# Editing a nanobody against an N-acetyltransferase domain

A phenylalanine on a helix is the landmark of this site on an N-acetyltransferase domain-containing protein from Sphingomonadaceae. Its ring offers a nonpolar surface amid both hydrophobic and charged neighbours. All structures and outcomes described here were computed, and none was measured.

Target: MSRTRVEIVRASPAHVGRIASRMRQVDRMECAAFGHGAKDALRRGLIESCEAWTAKIDDVPVAMFGCVTVSAIEGEGRPWFLGTDAVYRRGADMLRIGPVIIDKMLDSRRELRNLVASGNGRAIRLLERWGFTVEEGEQMIGGLAFREFWMKRDV

Starting nanobody: QVQLQESGGGLVQPGGSLRLSCAASGSISNLLQMGWYRQAPGKQREQVATITSGGSTNYADSVKGRFTISRDNAKNTVYLQMNSLKPEDTAVYYCNALKLTGLFYVEQSWGQGTQVTVSS

Predicted structure:
Amino acid sequence: MSRTRVEIVRASPAHVGRIASRMRQVDRMECAAFGHGAKDALRRGLIESCEAWTAKIDDVPVAMFGCVTVSAIEGEGRPWFLGTDAVYRRGADMLRIGPVIIDKMLDSRRELRNLVASGNGRAIRLLERWGFTVEEGEQMIGGLAFREFWMKRDV
Amino acid sequence: QVQLQESGGGLVQPGGSLRLSCAASGSISNLLQMGWYRQAPGKQREQVATITSGGSTNYADSVKGRFTISRDNAKNTVYLQMNSLKPEDTAVYYCNALKLTGLFYVEQSWGQGTQVTVSS
């Protein structure tokens, strides 16, 4: 059997093209609802995030993710994740890796909060397994229904 | 910062019509979406109608077919044409603007609200 490893590295501009060309349709739709093409969304995430990472499988970039700090004083961050089908076929690895990354995002922040498309069922299940609250209420943004998700650090 | 000025609310009988206006001013670059919300006494604020910068619209099921949102880009103004009004449409109507400030993050701006009362 071929050995397959999920590696997490710092995100770089070199990772954008491979991920963008193979991005999941629901992730593309989330980007489009906010007025971004897949490449533009990844570039903005890379530039705007205090921390950004890339997941690789067999040295191939398959997802990019990070956190944008929106209020340093209030400790508020906006986590994001844009990926391919390949990374979602590695659910056990994502369940193991996610808590480590989320803990790093909370090192300098009190709250993580963002939006996920209501139709992004696999992302929603991961968020819930990672301990986020995903609100039932929906909001239409850019023609797509979104649900808010959040996690707060206990003091 | 975006400032929103609403007008056009009032008292109307069931089956009547009203047209709400919301003029946006201030730092209005990067507006993603404008829309209308409403809040009846004792209820949560709900999204009624939205229009994106590209012109796409969405409506709550309870108002679909009766309400029409539109935009005048030259005036930075959105309108809500409300036809066939029902007593359950009674609420304070708030204009809302979403300004893009991050990858999947928007800042919201709100008007002061305008009362719409539909009474038999």
């Amino acid at each position: 059997m071929s050995r397959t490893r999920v590696e997490i590295v710092r995100a770089s501009p070199a990772h954008v093209g491979r991920i963008a060309s193979r991005m999941r349709q629901v992730d593309r739709m989330e980007c489009a609802a906010f007025g971004h093409g897949a490449k533009d969304a990844l570039r903005r995430g890379l530039i705007e995030s205090c921390e950004a990472w890339t997941a690789k499988i067999d040295d191939v970039p398959v997802a990019m993710f990070g956190c944008v700090t929106v209020s340093a004083i209030e400790g508020e961050g906006r986590p994001w994740f844009l990926g391919t089908d390949a990374v979602y076929r590695r659910g056990a690895d994502m369940l193991r890796i996610g808590p480590v990354i989320i803990d790093k995002m909370l090192d300098s922040r009190r709250e993580l909060r963002n939006l996920v498309a209501s139709g992004n069922g696999r992302a929603i299940r991961l968020l819930e397994r990672w301990g986020f609250t995903v609100e039932e209420g929906e909001q239409m943004i850019g023609g797509l229904a979104f649900r808010e998700f959040w996690m707060k650090r206990d003091v | 910062q975006v400032q929103l000025q609403e007008s056009g609310g009032g008292l109307v009988q069931p089956g009547g019509s009203l047209r709400l206006s919301c003029a946006a001013s201030g730092s209005i670059s990067n507006l993603l979406q404008m829309g209308w919300y409403r809040q009846a006494p004792g209820k949560q604020r709900e999204q009624v109608a939205t229009i994106t910068s590209g012109g796409s619209t969405n409506y709550a099921d309870s108002v679909k077919g009766r309400f029409t949102i539109s935009r005048d880009n030259a005036k930075n103004t959105v309108y809500l044409q409300m036809n066939s009004l029902k007593p359950e449409d009674t609420a304070v109507y708030y204009c809302n603007a979403l300004k893009l400030t991050g990858l999947f993050y928007v800042e919201q701006s709100w008007g002061q609200g305008t009362q719409v009362t539909v009474s038999s």

Numbering runs sequentially along each chain, without an antibody scheme. In the starting model, the nanobody's CDR3 lay against that phenylalanine, target Phe34, and reached target Trp80, while CDR1, CDR2 and the framework met the target around Met140. Every edit was made in the binder. Each variant was compared with the parent, the best design so far, and replaced it only by coming out ahead.

## 1. L98E

L98E was predicted to weaken binding severely. Binder Leu98, in CDR3, had rested against Ile141 on a target strand; with glutamate, the complex could not be modelled reliably. A carboxylate is costly to strip of water, and an isoleucine offers nothing in return, which probably explains the loss.

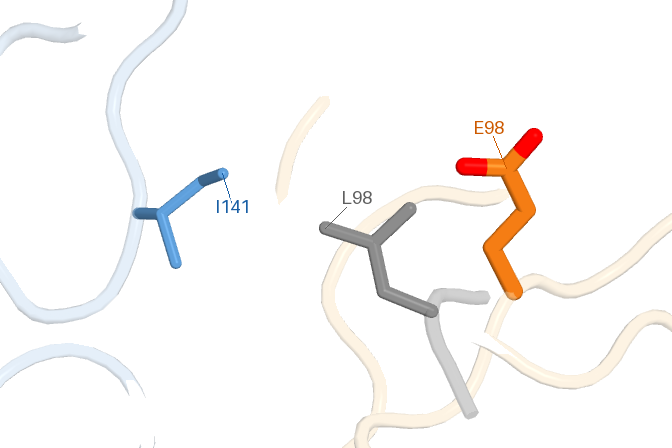
L98E beside target Ile141, with the old side chain gray, the new one orange and the target blue. Throughout, dashed lines are the polar contacts of just the one model drawn; the text follows the consensus of the predictions, so the two can differ.

## 2. Q33Y+V106Y

Q33Y+V106Y came out far behind in the prediction. In CDR1, Gln33 had hydrogen-bonded to the target backbone at Met140 and Gly142, while Val106 in CDR3 had leaned on target Phe34. No dependable binding arrangement emerged. Either tyrosine may have been too bulky for its place.

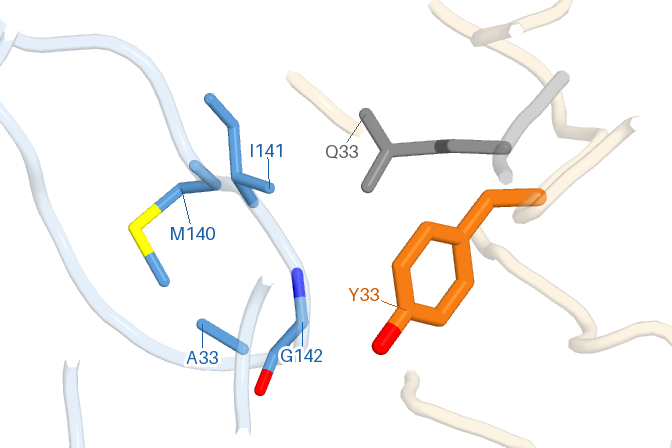
Q33Y with target Ala33, Met140, Ile141 and Gly142.

## 3. F104H+Y105W

Computed binding went down sharply with F104H+Y105W. These CDR3 neighbours had covered separate target patches: Phe104 touched Glu30, Cys31, Phe34, Trp80 and Leu82, and Tyr105 lay against Val70 and Arg78. Although both positions stayed aromatic, the variant's placement became uncertain, and the contacts did not reveal why.

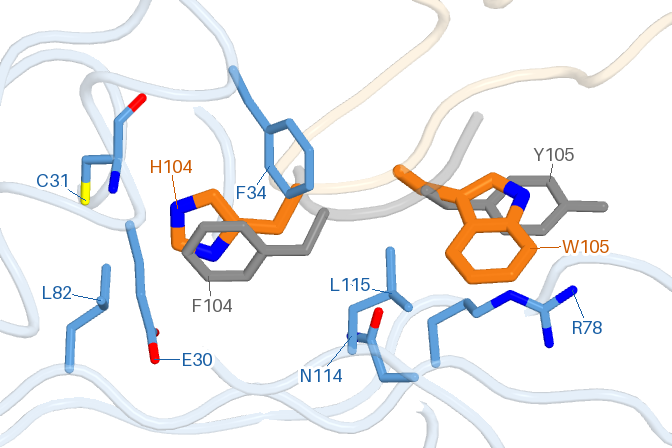
F104H+Y105W among target residues including Glu30, Phe34, Arg78 and Leu82.

## 4. Y105H

Y105H left predicted binding about unchanged, so the parent was kept. Histidine gave up the tyrosine's contact with target Val70, but stayed against target Arg78 and added a hydrogen bond to it. The polar gain may have offset the lost packing, or this CDR3 side chain may simply have contributed little.

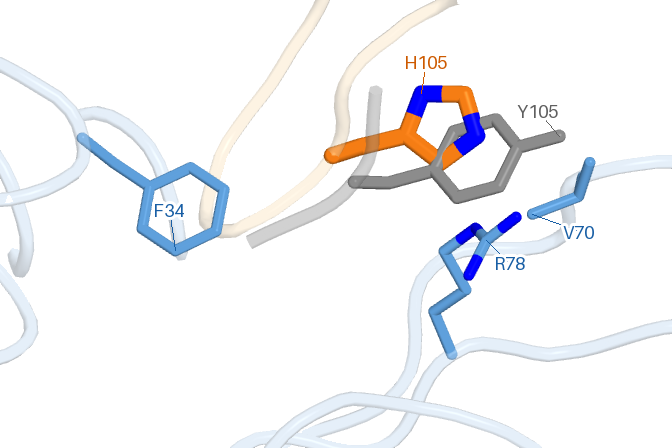
Y105H with target Phe34, Val70 and Arg78.

## 5. Q33N

The predicted effect of Q33N was strongly negative. Asparagine keeps glutamine's amide but is one methylene shorter, and that change alone left the model unable to place the nanobody with confidence. The likely reason is reach: the CDR1 amide had to extend to the target backbone at Met140 and Gly142, which has little freedom to move toward it.

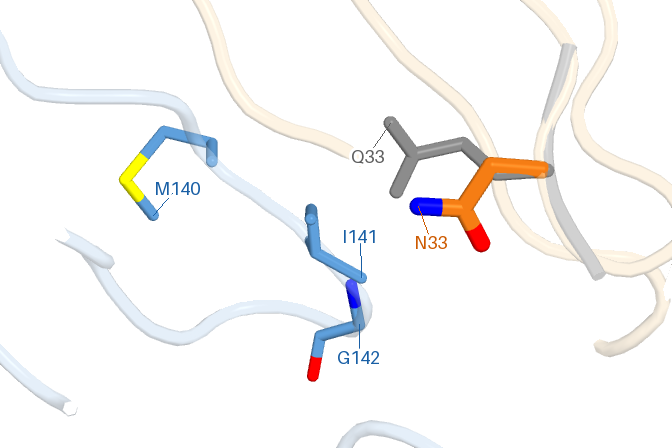
Q33N laid onto the parent's pose, with target Met140, Ile141 and Gly142.

## 6. Q33F+L103W

Q33F+L103W was expected to reduce affinity greatly. Phenylalanine could not supply Gln33's side-chain hydrogen bonds. In CDR3, Leu103 had fitted against target Ala41 and Trp80, with its backbone bonded to target Glu48. No trustworthy complex resulted, but since altering position 33 had been damaging by itself, this said little about the tryptophan.

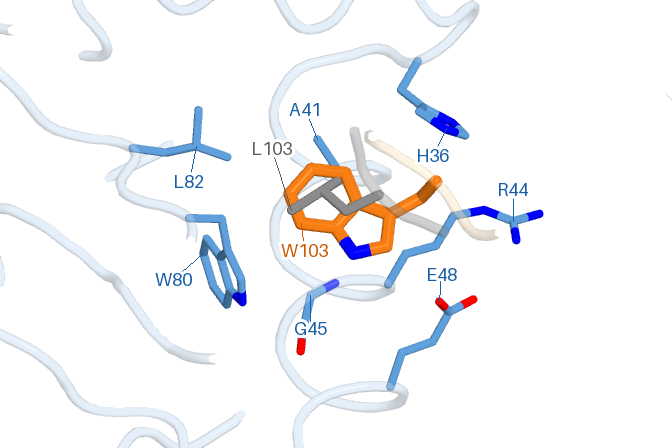
L103W among target residues including Ala41, Arg44, Glu48 and Trp80.

## 7. L98D+F104H

L98D+F104H fell far behind the parent in the prediction. Aspartate replaced the leucine that had met target Ile141, and histidine made the ring beside target Phe34 and Trp80 more polar. The binding geometry was left in doubt. Given the result with L98E, the acid at 98 could have been sufficient cause.

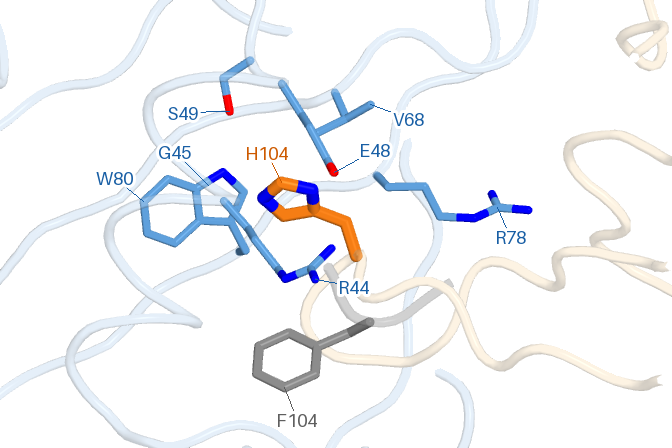
F104H with target residues including Arg44, Glu48, Arg78 and Trp80.

## 8. L103H+V106T

With L103H+V106T, computed binding dropped steeply. Both edits added polarity where CDR3 had made hydrophobic contacts, Leu103 with target Ala41 and Trp80, and Val106 with target Phe34. The model found no convincing fit. Threonine is close to valine in shape, but its hydroxyl needs a partner; unsatisfied polar groups at either position could have been responsible.

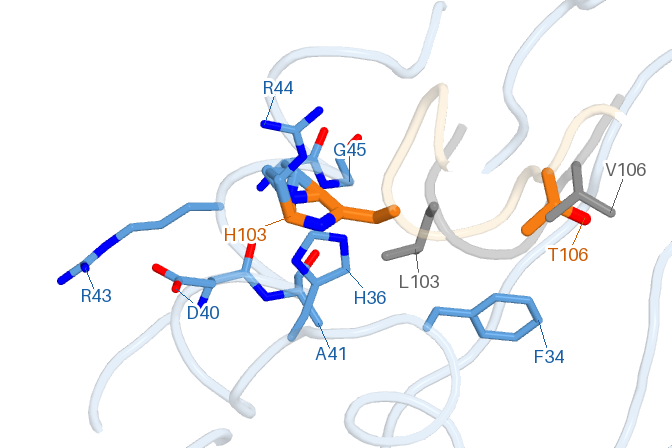
L103H+V106T among target residues including Phe34, His36, Ala41 and Arg44.

## 9. Q33W+G102H

Q33W+G102H was predicted to weaken binding markedly. Tryptophan removed the amide that had bonded to target Met140 and Gly142, and histidine added a side chain where CDR3's Gly102 had only grazed target Glu48. The complex was too uncertain to interpret. Losing Gln33 was the obvious suspect, though replacing glycine may also have constrained the loop.

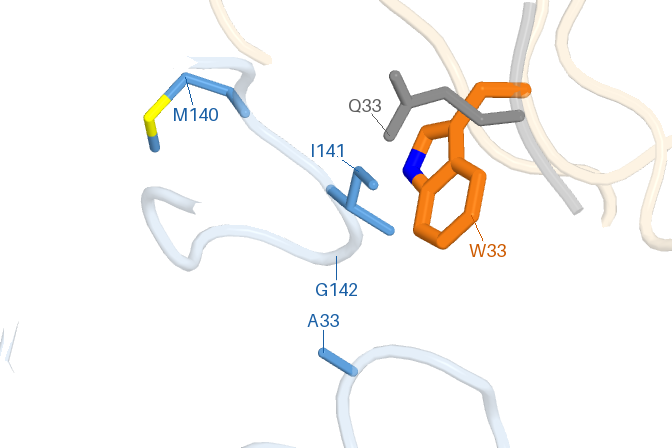
Q33W with target Ala33, Met140, Ile141 and Gly142.

## 10. Q33W+F104W

The predicted effect of Q33W+F104W was heavily negative. Again the binder lost Gln33's amide, while the ring at 104 grew where it had met target Cys31, Phe34 and Trp80. No reliable placement was found. Larger aromatics help only where there is room, although the edit at 33 obscured whether position 104 had any.

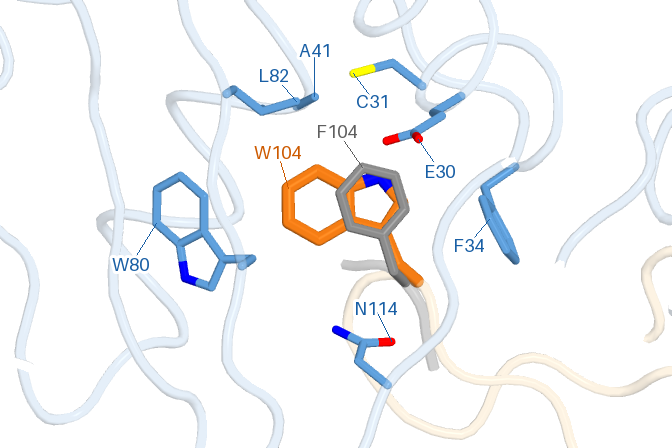
F104W among target residues including Cys31, Phe34, Trp80 and Leu82.

## 11. T101I+Y105G

T101I+Y105G came out ahead in the prediction and became the parent. Thr101 in CDR3 had made no lasting target contact, whereas isoleucine settled against target Val70. Tyr105 had covered Val70 and Arg78; glycine only brushed target Phe34, Arg78 and Asn114. Elsewhere, framework Tyr37 gained a hydrogen bond to target Gln139, and CDR2's Thr52 lost contact with target Gly142.

Glycine may have let the loop reseat while isoleucine took over at Val70. Neither edit was tested alone, so the credit belonged to the pair.

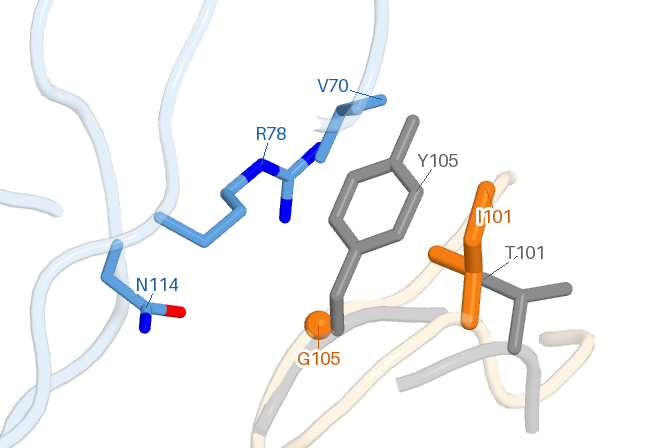
T101I+Y105G with target Val70, Arg78 and Asn114.

## 12. L32S+L100A

L32S+L100A was expected to reduce affinity. Leu32 in CDR1 had touched target Phe34 and Ile141, and Leu100 in CDR3 had also pressed on Phe34. Serine kept no consistent contact, and alanine scarcely reached the ring. Shortening both side chains probably removed useful hydrophobic burial, so the leucines stayed.

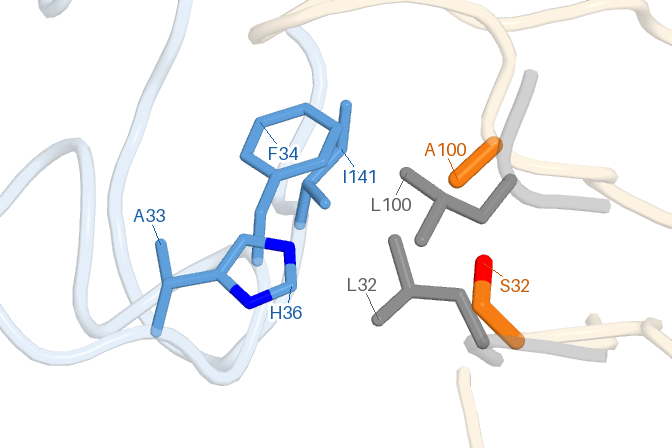
L32S+L100A with target Ala33, Phe34, His36 and Ile141.

## 13. F104N

Computed binding went up with F104N, which was carried forward. Phenylalanine had contacted target Glu30, Cys31, Phe34, Trp80 and Leu82. Asparagine retained only Phe34 of these, but formed a hydrogen bond to target Asn114, and the backbone of binder Leu103 gained one to target His36. A small neutral amide apparently suited this partly polar spot and may have let the loop settle. Extensive contact had not made the ring the best choice.

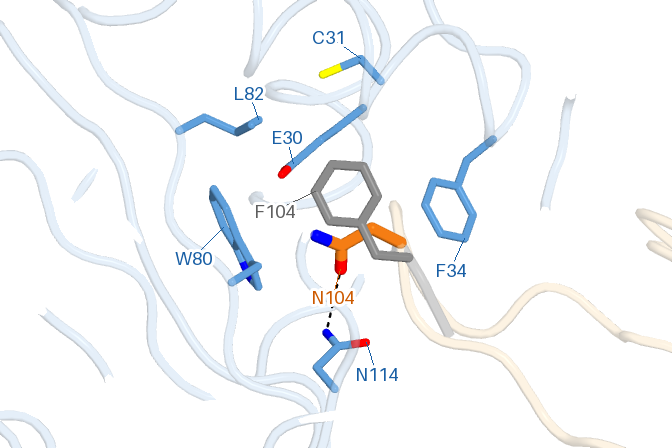
F104N among target residues including Phe34, Trp80, Leu82 and Asn114.

## 14. L32T+L103R

L32T+L103R landed far behind in the prediction. Binder Leu32 had met target Phe34, while Leu103 had nestled among target Ala41, Arg44, Trp80 and Leu82. The model no longer gave a credible complex. Arginine would have brought positive charge near Arg44, and threonine offered less nonpolar surface; either could have contributed.

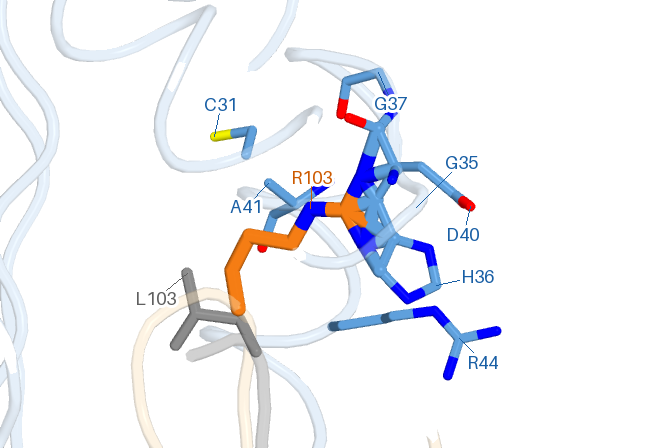
L32T+L103R, showing position 103 with target residues including His36, Asp40, Ala41 and Arg44.

## 15. N58Y+I101S

N58Y+I101S was predicted to strengthen binding and became the parent. In CDR2, tyrosine lay against target Met140 as asparagine had, presumably offering the methionine a broader surface. Ile101 by now only skimmed target Val68 and Val70, and serine instead hydrogen-bonded to target Arg78.

The rest of CDR3 adjusted too. Binder Val106 gained contact with target Ile141, Leu103's backbone switched its hydrogen bond from target His36 to Asn114, and binder Asn104 lost its own bond to Asn114. The gain could not be assigned to either edit alone.

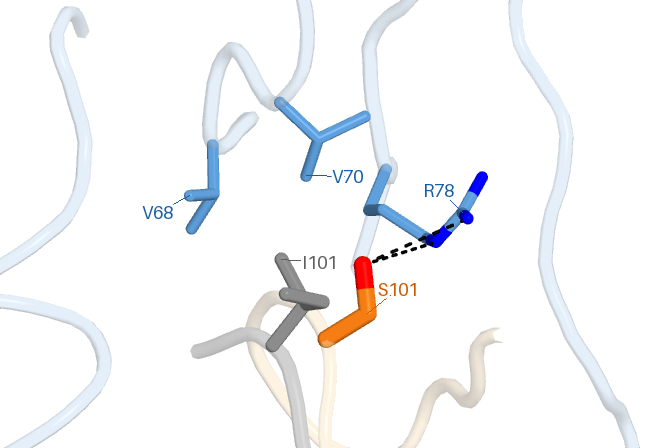
I101S with target Val68, Val70 and Arg78.

## 16. L103D+V106L

L103D+V106L sent computed binding far down. Leu103 had rested on target Ala41, Arg44 and Trp80. Val106 had fitted among target Phe34, Leu115 and Ile141, with its backbone bonded to target Arg78. No well-defined pose remained. Even with Arg44 nearby, aspartate may have been a poor substitute for hydrophobic packing, and leucine may have crowded the valine's niche.

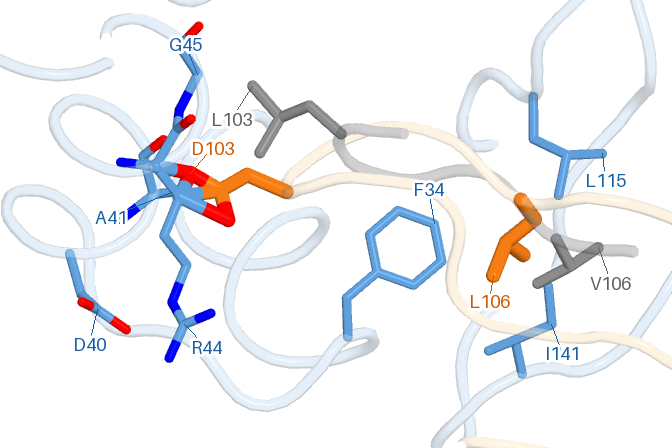
L103D+V106L among target residues including Phe34, Ala41, Arg44, Leu115 and Ile141.

## 17. L98H+N104E

L98H+N104E was expected to reduce affinity substantially, and the parent stood. Leu98 had touched target Gln139 and Ile141; histidine stayed against Ile141 and hydrogen-bonded to Gln139. Glutamate kept Asn104's contact with target Phe34 and bonded to the backbone of target Cys31, but pressed against the like-charged target Glu30. Repulsion plausibly outweighed the new hydrogen bonds, though the histidine may have shared the blame.

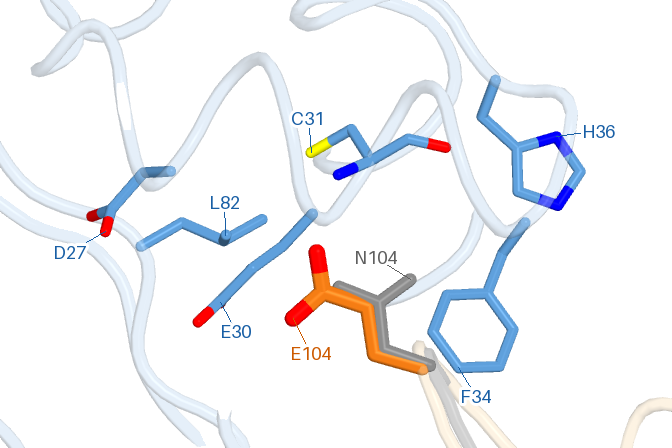
N104E among target residues including Asp27, Glu30, Cys31 and Phe34.

## The final design

The best design was variant 15, carrying N58Y+T101S+F104N+Y105G relative to the start. It came out far ahead of the starting nanobody in the prediction, with a confidently modelled interface.

Final nanobody: QVQLQESGGGLVQPGGSLRLSCAASGSISNLLQMGWYRQAPGKQREQVATITSGGSTYYADSVKGRFTISRDNAKNTVYLQMNSLKPEDTAVYYCNALKLSGLNGVEQSWGQGTQVTVSS

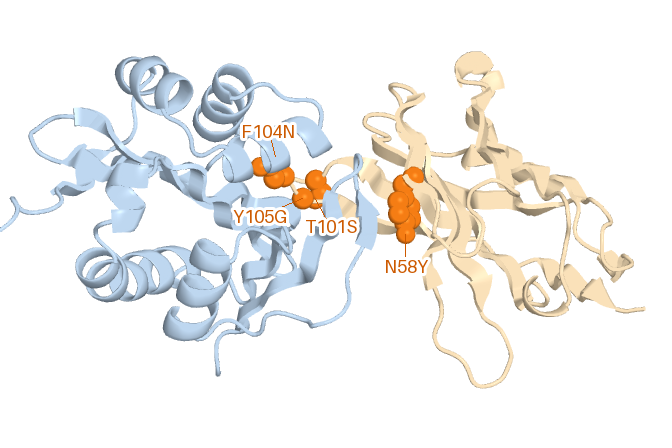
The final complex, with the target pale blue, the binder pale orange and side chains that differ from the start as orange spheres.

## What this target wants

The predictions favored hydrophobic cover for target Phe34, supplied by binder Leu32, Leu100 and Val106. They also favored leucine at binder 98 against target Ile141, and at binder 103 against target Ala41, Arg44 and Trp80. Apart from position 98, the evidence for these residues came from paired edits.

Along the target stretch from Gln139 to Gly142, the models favored a full-length glutamine at binder 33 to reach the backbone. Binder Gln47 also bonded to the backbone of Met140, Tyr58 lay against that residue, and Tyr37 and Gln108 bonded to Gln139.

Elsewhere in CDR3, small neutral residues were favored: asparagine at 104 and, as parts of successful pairs, glycine at 105 and serine at 101, the serine bonding to target Arg78.

The predictions argued against shortening Gln33 or making it aromatic, placing an acid at binder 98 or near target Glu30, and trimming the leucines around target Phe34. Every variant that put a charged or bulky residue at binder 103 also fared poorly, though always alongside another edit.